An acidic protein surface poses a chemical problem for an antibody. Its carboxylates are well solvated, and covering them costs energy unless the binder supplies charges or hydrogen bonds in place of water. On the probable S-adenosyl-L-methionine-binding protein VNG_1115H from Halobacterium salinarum, the site in question mixed aspartates and glutamates with small nonpolar patches and exposed backbone.

Target sequence: MYATPIGYADTRFETAADAPRQGVETPYAANVQVYESFRGGLVGLEPDDRVVVVWWADDADRDVLAVRDGDRGVFTTRSPARPNPVCITPCELLAVDAADGTLAIRGVDMAHGSPVLDLKPALD

Starting antibody Fv: VH: QVQLVQSGAEVKKPGASVKVSCKAFGYTFTDVYIHWVRQAPGQGLEWVGWIRPKDGKTRYAQKFQGRVTMTRDTSISTAYMELSRLRSDDTAVYYCARPEKGRSLVGFAYWGQGTMVTVSS VL: DIQMTQSPSSVSASVGDRVTIACQASQSIFTALNWYQQRPGKAPQLLIYKASNLQSGVPSRFSGSGSGTDFTLTINSLQPEDFATYYCQQSQELPYTFGGGTKLEIK

All structures and binding outcomes here were computed, and none was measured. Numbering runs sequentially along each chain, with antibody residues marked VH or VL. Each round mutated the template, meaning the best design up to that point.

At the start, basic residues of CDR-H2 faced target Glu46, Asp48 and Asp49, while CDR-H3 ran along target Ala95 to Asp100. The VL loops reached target Asp10, Asn31 and Leu94, among others.

## Round 1: VH Ser104→Leu

With VH Ser104→Leu, predicted binding was greatly reduced. The serine had hydrogen-bonded to the backbone of target Val96 through both its main chain and its hydroxyl. The mutant could not be placed reliably on the target, perhaps because leucine is bulkier and lacks that hydroxyl. Serine stayed.

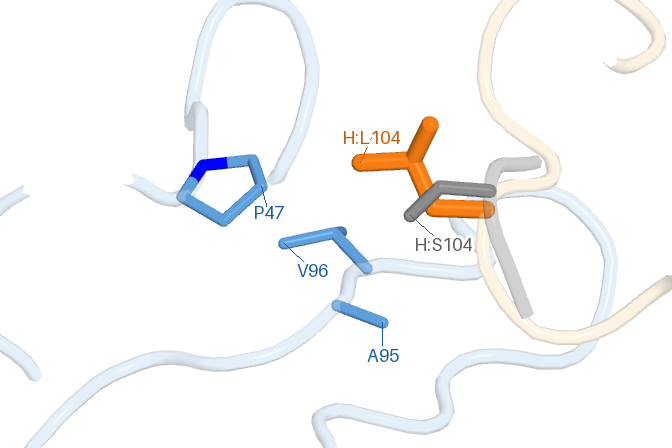
VH Ser104→Leu is shown near target Pro47, Ala95 and Val96, with the old side chain gray, the new one orange and target residues blue. The close-ups each come from a single predicted structure, whose polar contacts are dashed; some don't hold up in repeat predictions, and the text doesn't count them.

## Round 2: VL Ile29→Tyr

VL Ile29→Tyr improved predicted binding and was carried forward. Isoleucine had made no lasting contact, whereas tyrosine lay against target Asp10 and Thr11, hydrogen-bonding to their backbone and to the Asp10 side chain. Neighbouring VL Phe30 lost its packing on target Asp10, Ala30 and Asn31, but the reach and polar tip of tyrosine apparently outweighed this. VH Arg52 also gained a salt bridge to target Glu46.

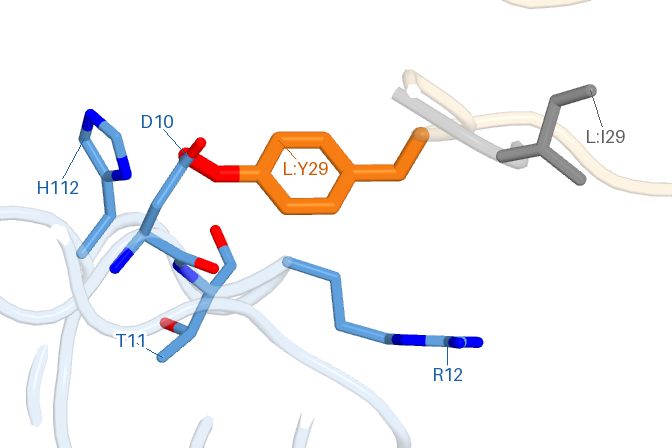
VL Ile29→Tyr is shown with target Asp10, Thr11, Arg12 and His112, the old binder overlaid on the new pose.

## Round 3: VH Arg103→Lys

The VH Arg103→Lys variant was far inferior by the score and was dropped. Arginine had formed salt bridges with target Asp97 and Asp100 while resting on Ala99. Lysine kept the charge yet gave no dependable pose, suggesting that these carboxylates needed the broad guanidinium group, which donates hydrogen bonds over a wider span.

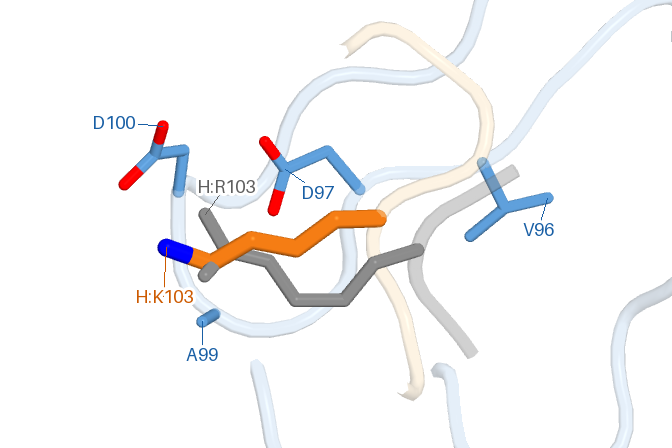
VH Arg103→Lys is shown beside target Val96, Asp97, Ala99 and Asp100.

## Round 4: VL Glu93→Asp

VL Glu93→Asp left predicted binding essentially unchanged. The shorter acid preserved the template's salt bridge to target Arg106 and packed against Leu94, while VL Tyr29 lost its hold on target Asp10. Gain and loss may have cancelled, and the template kept glutamate.

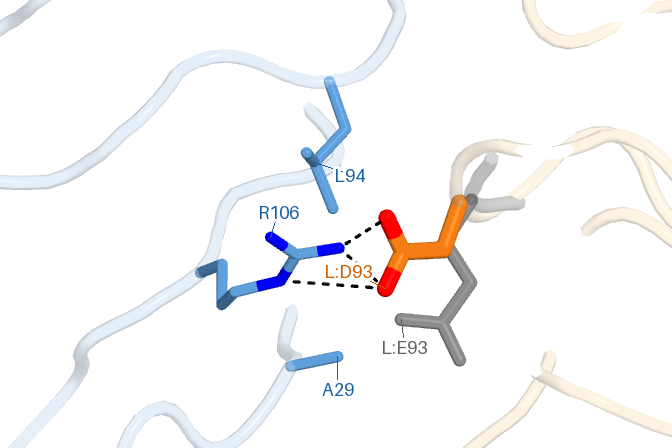
VL Glu93→Asp is shown with target Ala29, Leu94 and Arg106.

## Round 5: VH Tyr33→Arg

The design carrying VH Tyr33→Arg was predicted to bind more weakly and was set aside. Tyrosine had covered target Glu46 and Pro47 and hydrogen-bonded to the Pro47 backbone. Arginine retained the Pro47 contacts but exchanged the Glu46 packing for a salt bridge to Asp48. Meanwhile VH Trp50 and VH Lys57 lost their contacts with that aspartate, so the added charge seemed to displace existing partners.

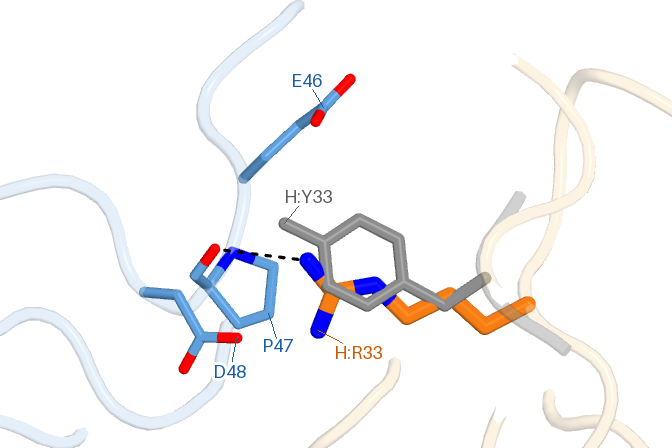
VH Tyr33→Arg is shown against target Glu46, Pro47 and Asp48.

## Round 6: VH Ser104→Val

VH Ser104→Val sharply reduced predicted binding, so the template stood. No credible bound arrangement emerged. Valine is smaller than leucine but likewise cannot replace the hydroxyl's bond to the backbone of target Val96. Losing that bond, crowding by a branched side chain, or both could explain the two results.

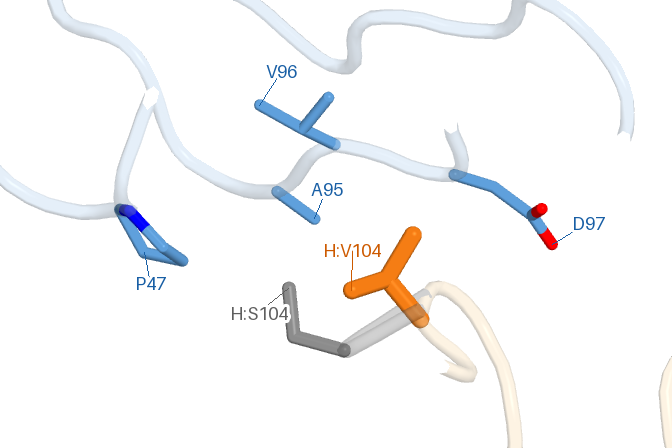
VH Ser104→Val is shown near target Pro47, Ala95, Val96 and Asp97.

## Round 7: VL Ser91→Asn + VL Glu93→Ile

The combination VL Ser91→Asn + VL Glu93→Ile was superior by the score and became the template. The serine had only grazed target Ala95, and asparagine found no stable partner. Isoleucine gave up the salt bridge to target Arg106, merely brushing that residue and Leu94.

Elsewhere, VH Ser104 gained packing on target Pro47, and VL Phe30 on target Asp10 and Thr11, although VL Tyr29 lost its hydrogen bonds to Asp10. Removing a negative charge near an acidic surface may have helped, but the contacts offered no clear explanation, and neither mutation was tested alone.

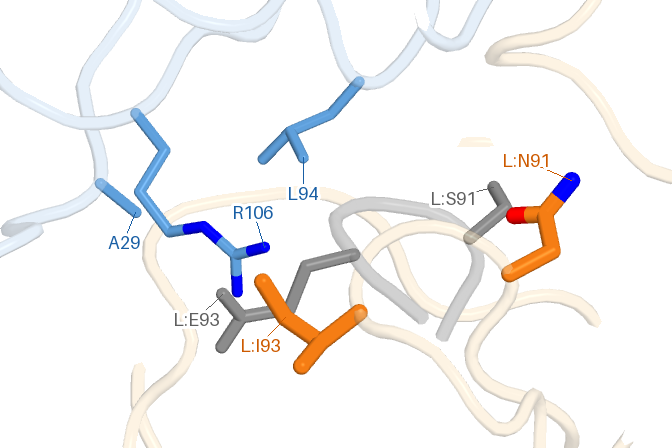
VL Ser91→Asn + VL Glu93→Ile is shown with target Ala29, Leu94 and Arg106.

## Round 8: VH Arg103→Ser + VL Gln92→Trp

After VH Arg103→Ser + VL Gln92→Trp, the antibody was predicted to bind far more weakly, and both mutations were discarded. Arginine had paired with target Asp97 and Asp100, and glutamine had rested on target Leu94 and Ala104. The mutant's placement was uncertain. Round 3 made the missing arginine a likely cause, leaving the effect of tryptophan unknown.

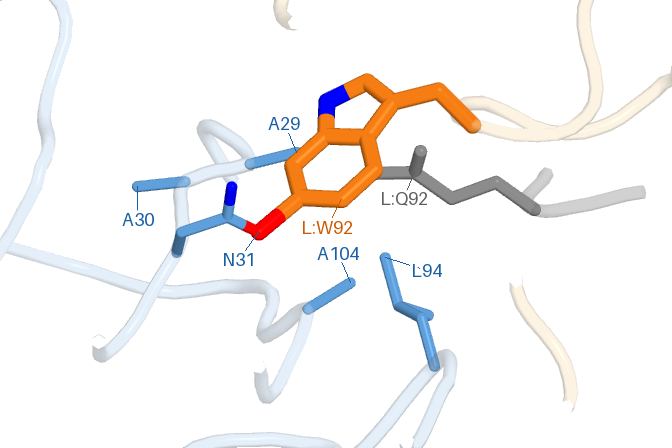
VL Gln92→Trp is shown among target Ala29, Ala30, Asn31, Leu94 and Ala104.

## Round 9: VH Arg52→Asp

VH Arg52→Asp was far inferior by the score and was not kept. Arginine had bridged target Glu46 and Asp49, and its replacement yielded no trustworthy complex. Placing a short carboxylate opposite those acids probably turned attraction into repulsion.

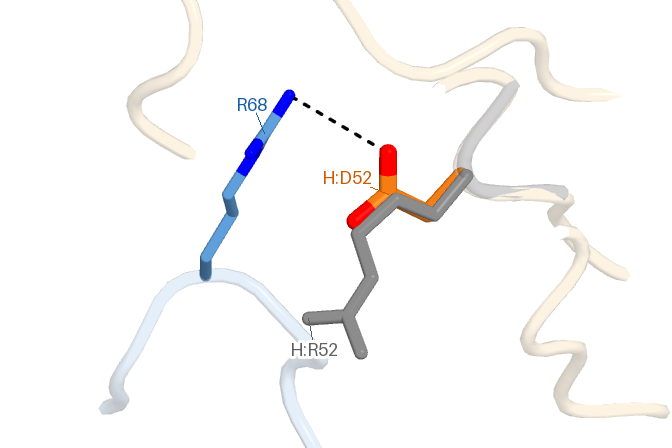
VH Arg52→Asp is shown with target Arg68, the old binder overlaid on the new pose.

## Round 10: VH Ser104→Leu

Tried on the current template, VH Ser104→Leu again greatly reduced predicted binding and was rejected. Serine by now touched target Pro47 as well as bonding to the Val96 backbone, whereas leucine left the pose unresolved. The intervening VL mutations had evidently not made this position accept it.

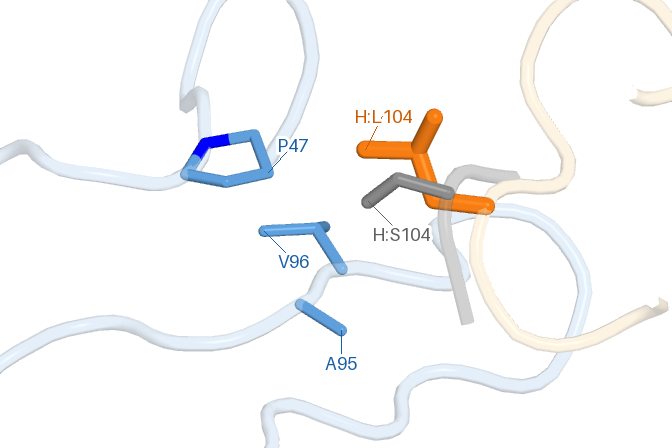
VH Ser104→Leu is shown beside target Pro47, Ala95 and Val96.

## Round 11: VH Tyr33→Phe

The VH Tyr33→Phe variant was predicted to bind more tightly and took over as the template. The ring still lay on target Glu46 and Pro47, and only the hydrogen bond to the Pro47 backbone disappeared. A hydroxyl must shed water to enter an interface, and this bond may not have repaid that cost.

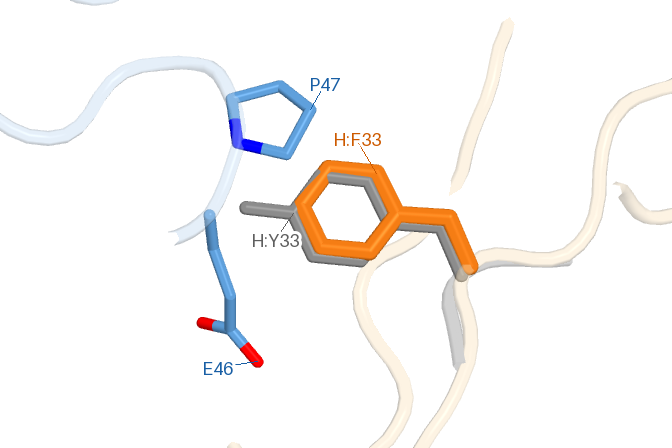
VH Tyr33→Phe is shown against target Glu46 and Pro47.

## Round 12: VH Arg103→Asn

Predicted binding was severely reduced by VH Arg103→Asn, and arginine was retained. The variant had no well-defined binding mode. Short, neutral asparagine could not reproduce the salt bridges to target Asp97 and Asp100. Together with the lysine result, this pointed to a need for arginine's shape as well as its charge.

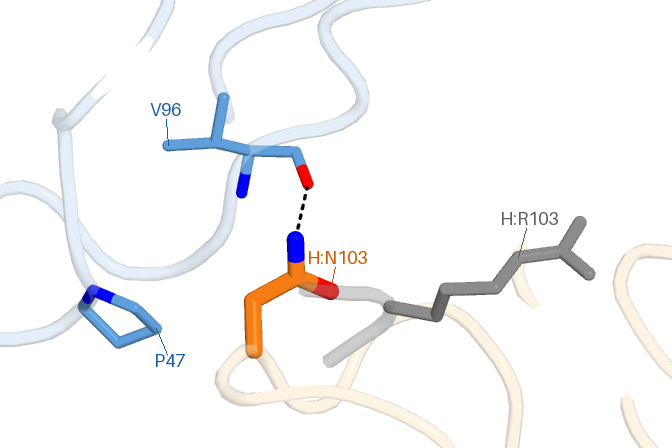
VH Arg103→Asn is shown with target Pro47 and Val96, the old binder overlaid on the new pose.

## Round 13: VL Tyr29→Ile

The reversion VL Tyr29→Ile was inferior by the score, so tyrosine remained. In this template it had leaned only on target Arg12, and isoleucine made no persistent contact. Farther away, VH Ser104 lost its packing on target Pro47, and VH Leu105 on target Val96 and Asp97. The tyrosine may therefore have helped seat the whole Fv.

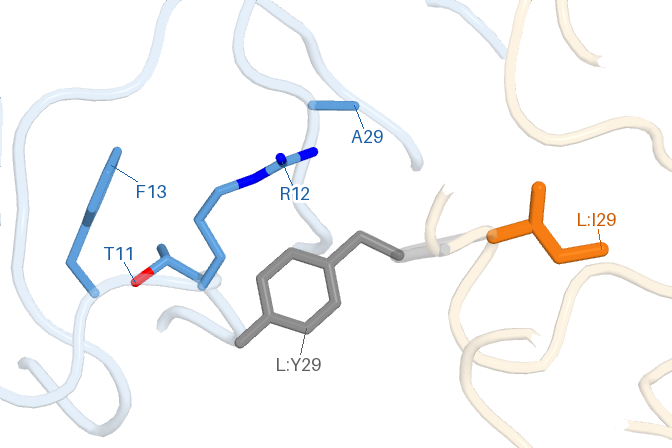
VL Tyr29→Ile is shown near target Thr11, Arg12, Phe13 and Ala29.

## Round 14: VL Phe30→Ile + VL Ala32→Gly

VL Phe30→Ile + VL Ala32→Gly improved predicted binding, and both entered the template. Neither position held a steady contact just before or after the change, so the effect was presumably indirect. VL Tyr29 regained a hydrogen bond to target Asp10, VH Lys57 packed against target Asp48, and VH Leu105 reached target Ala104, while VH Arg52 lost its bridge to target Asp49. Smaller residues may have let CDR-L1 settle differently, but their separate contributions were unknown.

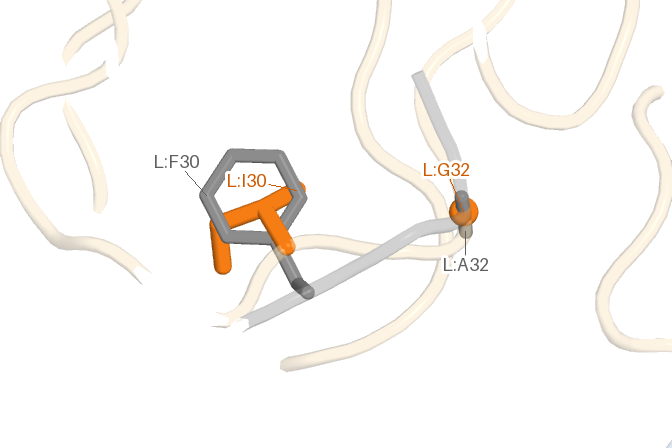
VL Phe30→Ile + VL Ala32→Gly is shown, with no target residue near enough to draw.

## Round 15: VL Tyr29→Ile + VL Thr31→Ser

With VL Tyr29→Ile + VL Thr31→Ser, the design was predicted to bind more weakly and was not adopted. Tyrosine had nestled among target Asp10, Thr11, Arg12, Ala29 and Ala30, hydrogen-bonding to Asp10 and the backbone of Thr11 and Arg12. Isoleucine kept none of this, whereas serine preserved threonine's hydrogen bond to target Asn31. In light of round 13, removing tyrosine was the likelier cause.

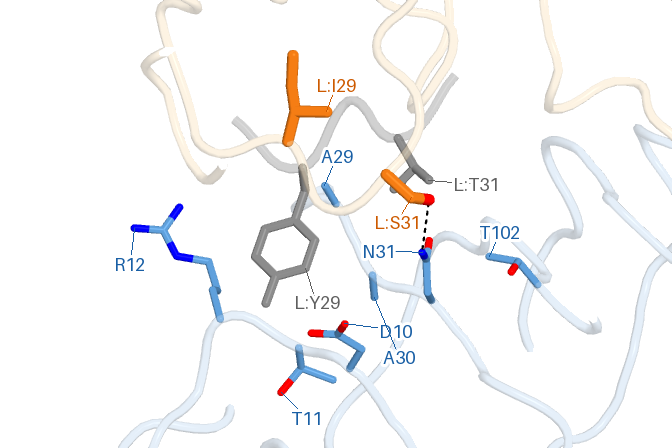
VL Tyr29→Ile + VL Thr31→Ser is shown with target Asp10 to Arg12 and Ala29 to Asn31.

## Round 16: VH Phe33→Val

VH Phe33→Val reduced predicted binding, and phenylalanine stayed. Valine failed to maintain the ring's packing on target Glu46 and Pro47. VH Lys54 also lost its salt bridge to target Glu46, and VH Trp50 and VH Lys57 their packing on target Asp48. Nonpolar character alone seemed insufficient without the reach and flat face of a ring.

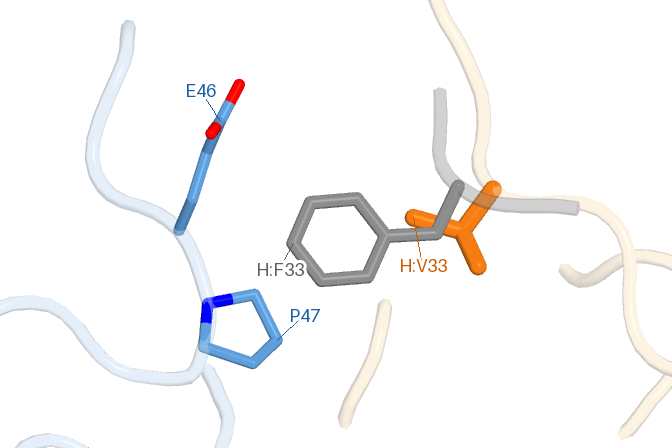
VH Phe33→Val is shown beside target Glu46 and Pro47.

## The resulting design and what the predictions favored

The best design came from round 14. It carried VH Tyr33→Phe + VL Ile29→Tyr + VL Phe30→Ile + VL Ala32→Gly + VL Ser91→Asn + VL Glu93→Ile. It was far superior to the start by the score, and its interface was modelled with confidence.

Final sequence: VH: QVQLVQSGAEVKKPGASVKVSCKAFGYTFTDVFIHWVRQAPGQGLEWVGWIRPKDGKTRYAQKFQGRVTMTRDTSISTAYMELSRLRSDDTAVYYCARPEKGRSLVGFAYWGQGTMVTVSS VL: DIQMTQSPSSVSASVGDRVTIACQASQSYITGLNWYQQRPGKAPQLLIYKASNLQSGVPSRFSGSGSGTDFTLTINSLQPEDFATYYCQQNQILPYTFGGGTKLEIK

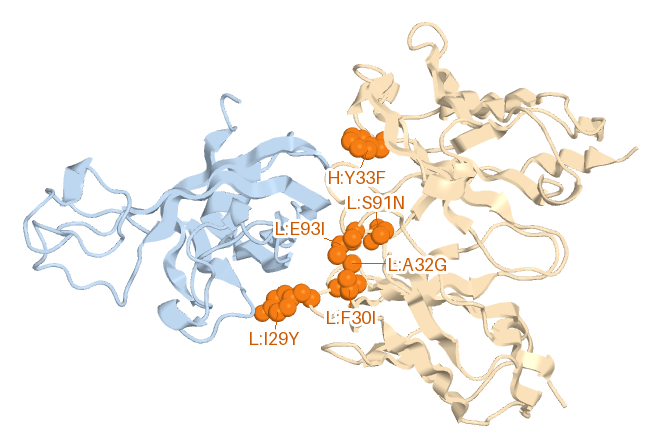
The whole final complex is shown with the target pale blue, the binder pale orange and side chains that differ from the start as orange spheres.

The predictions favored positive charge placed precisely opposite the target's acidic clusters. VH Arg103, supported by VL Lys50, served target Asp97 and Asp100, while VH Arg52, Lys54, Lys57 and Arg59 served target Glu46 and Asp48. CDR-H3 paired with the backbone of target Val96 and Ala98, where small, hydroxyl-bearing VH Ser104 was preferred. VH Leu105 supplied nonpolar packing, though it was never varied.

Aromatic residues were favored at VH 33, where phenylalanine covered target Glu46 and Pro47, and at VL 29, where tyrosine engaged target Asp10 to Arg12. The salt bridge from VL 93 appeared dispensable.

The predictions argued against replacing VH Arg103, even with lysine, against an acid at VH 52, and against branched nonpolar side chains at VH 104. They also disfavored trading the ring at VH 33 for arginine or valine, or the one at VL 29 for isoleucine.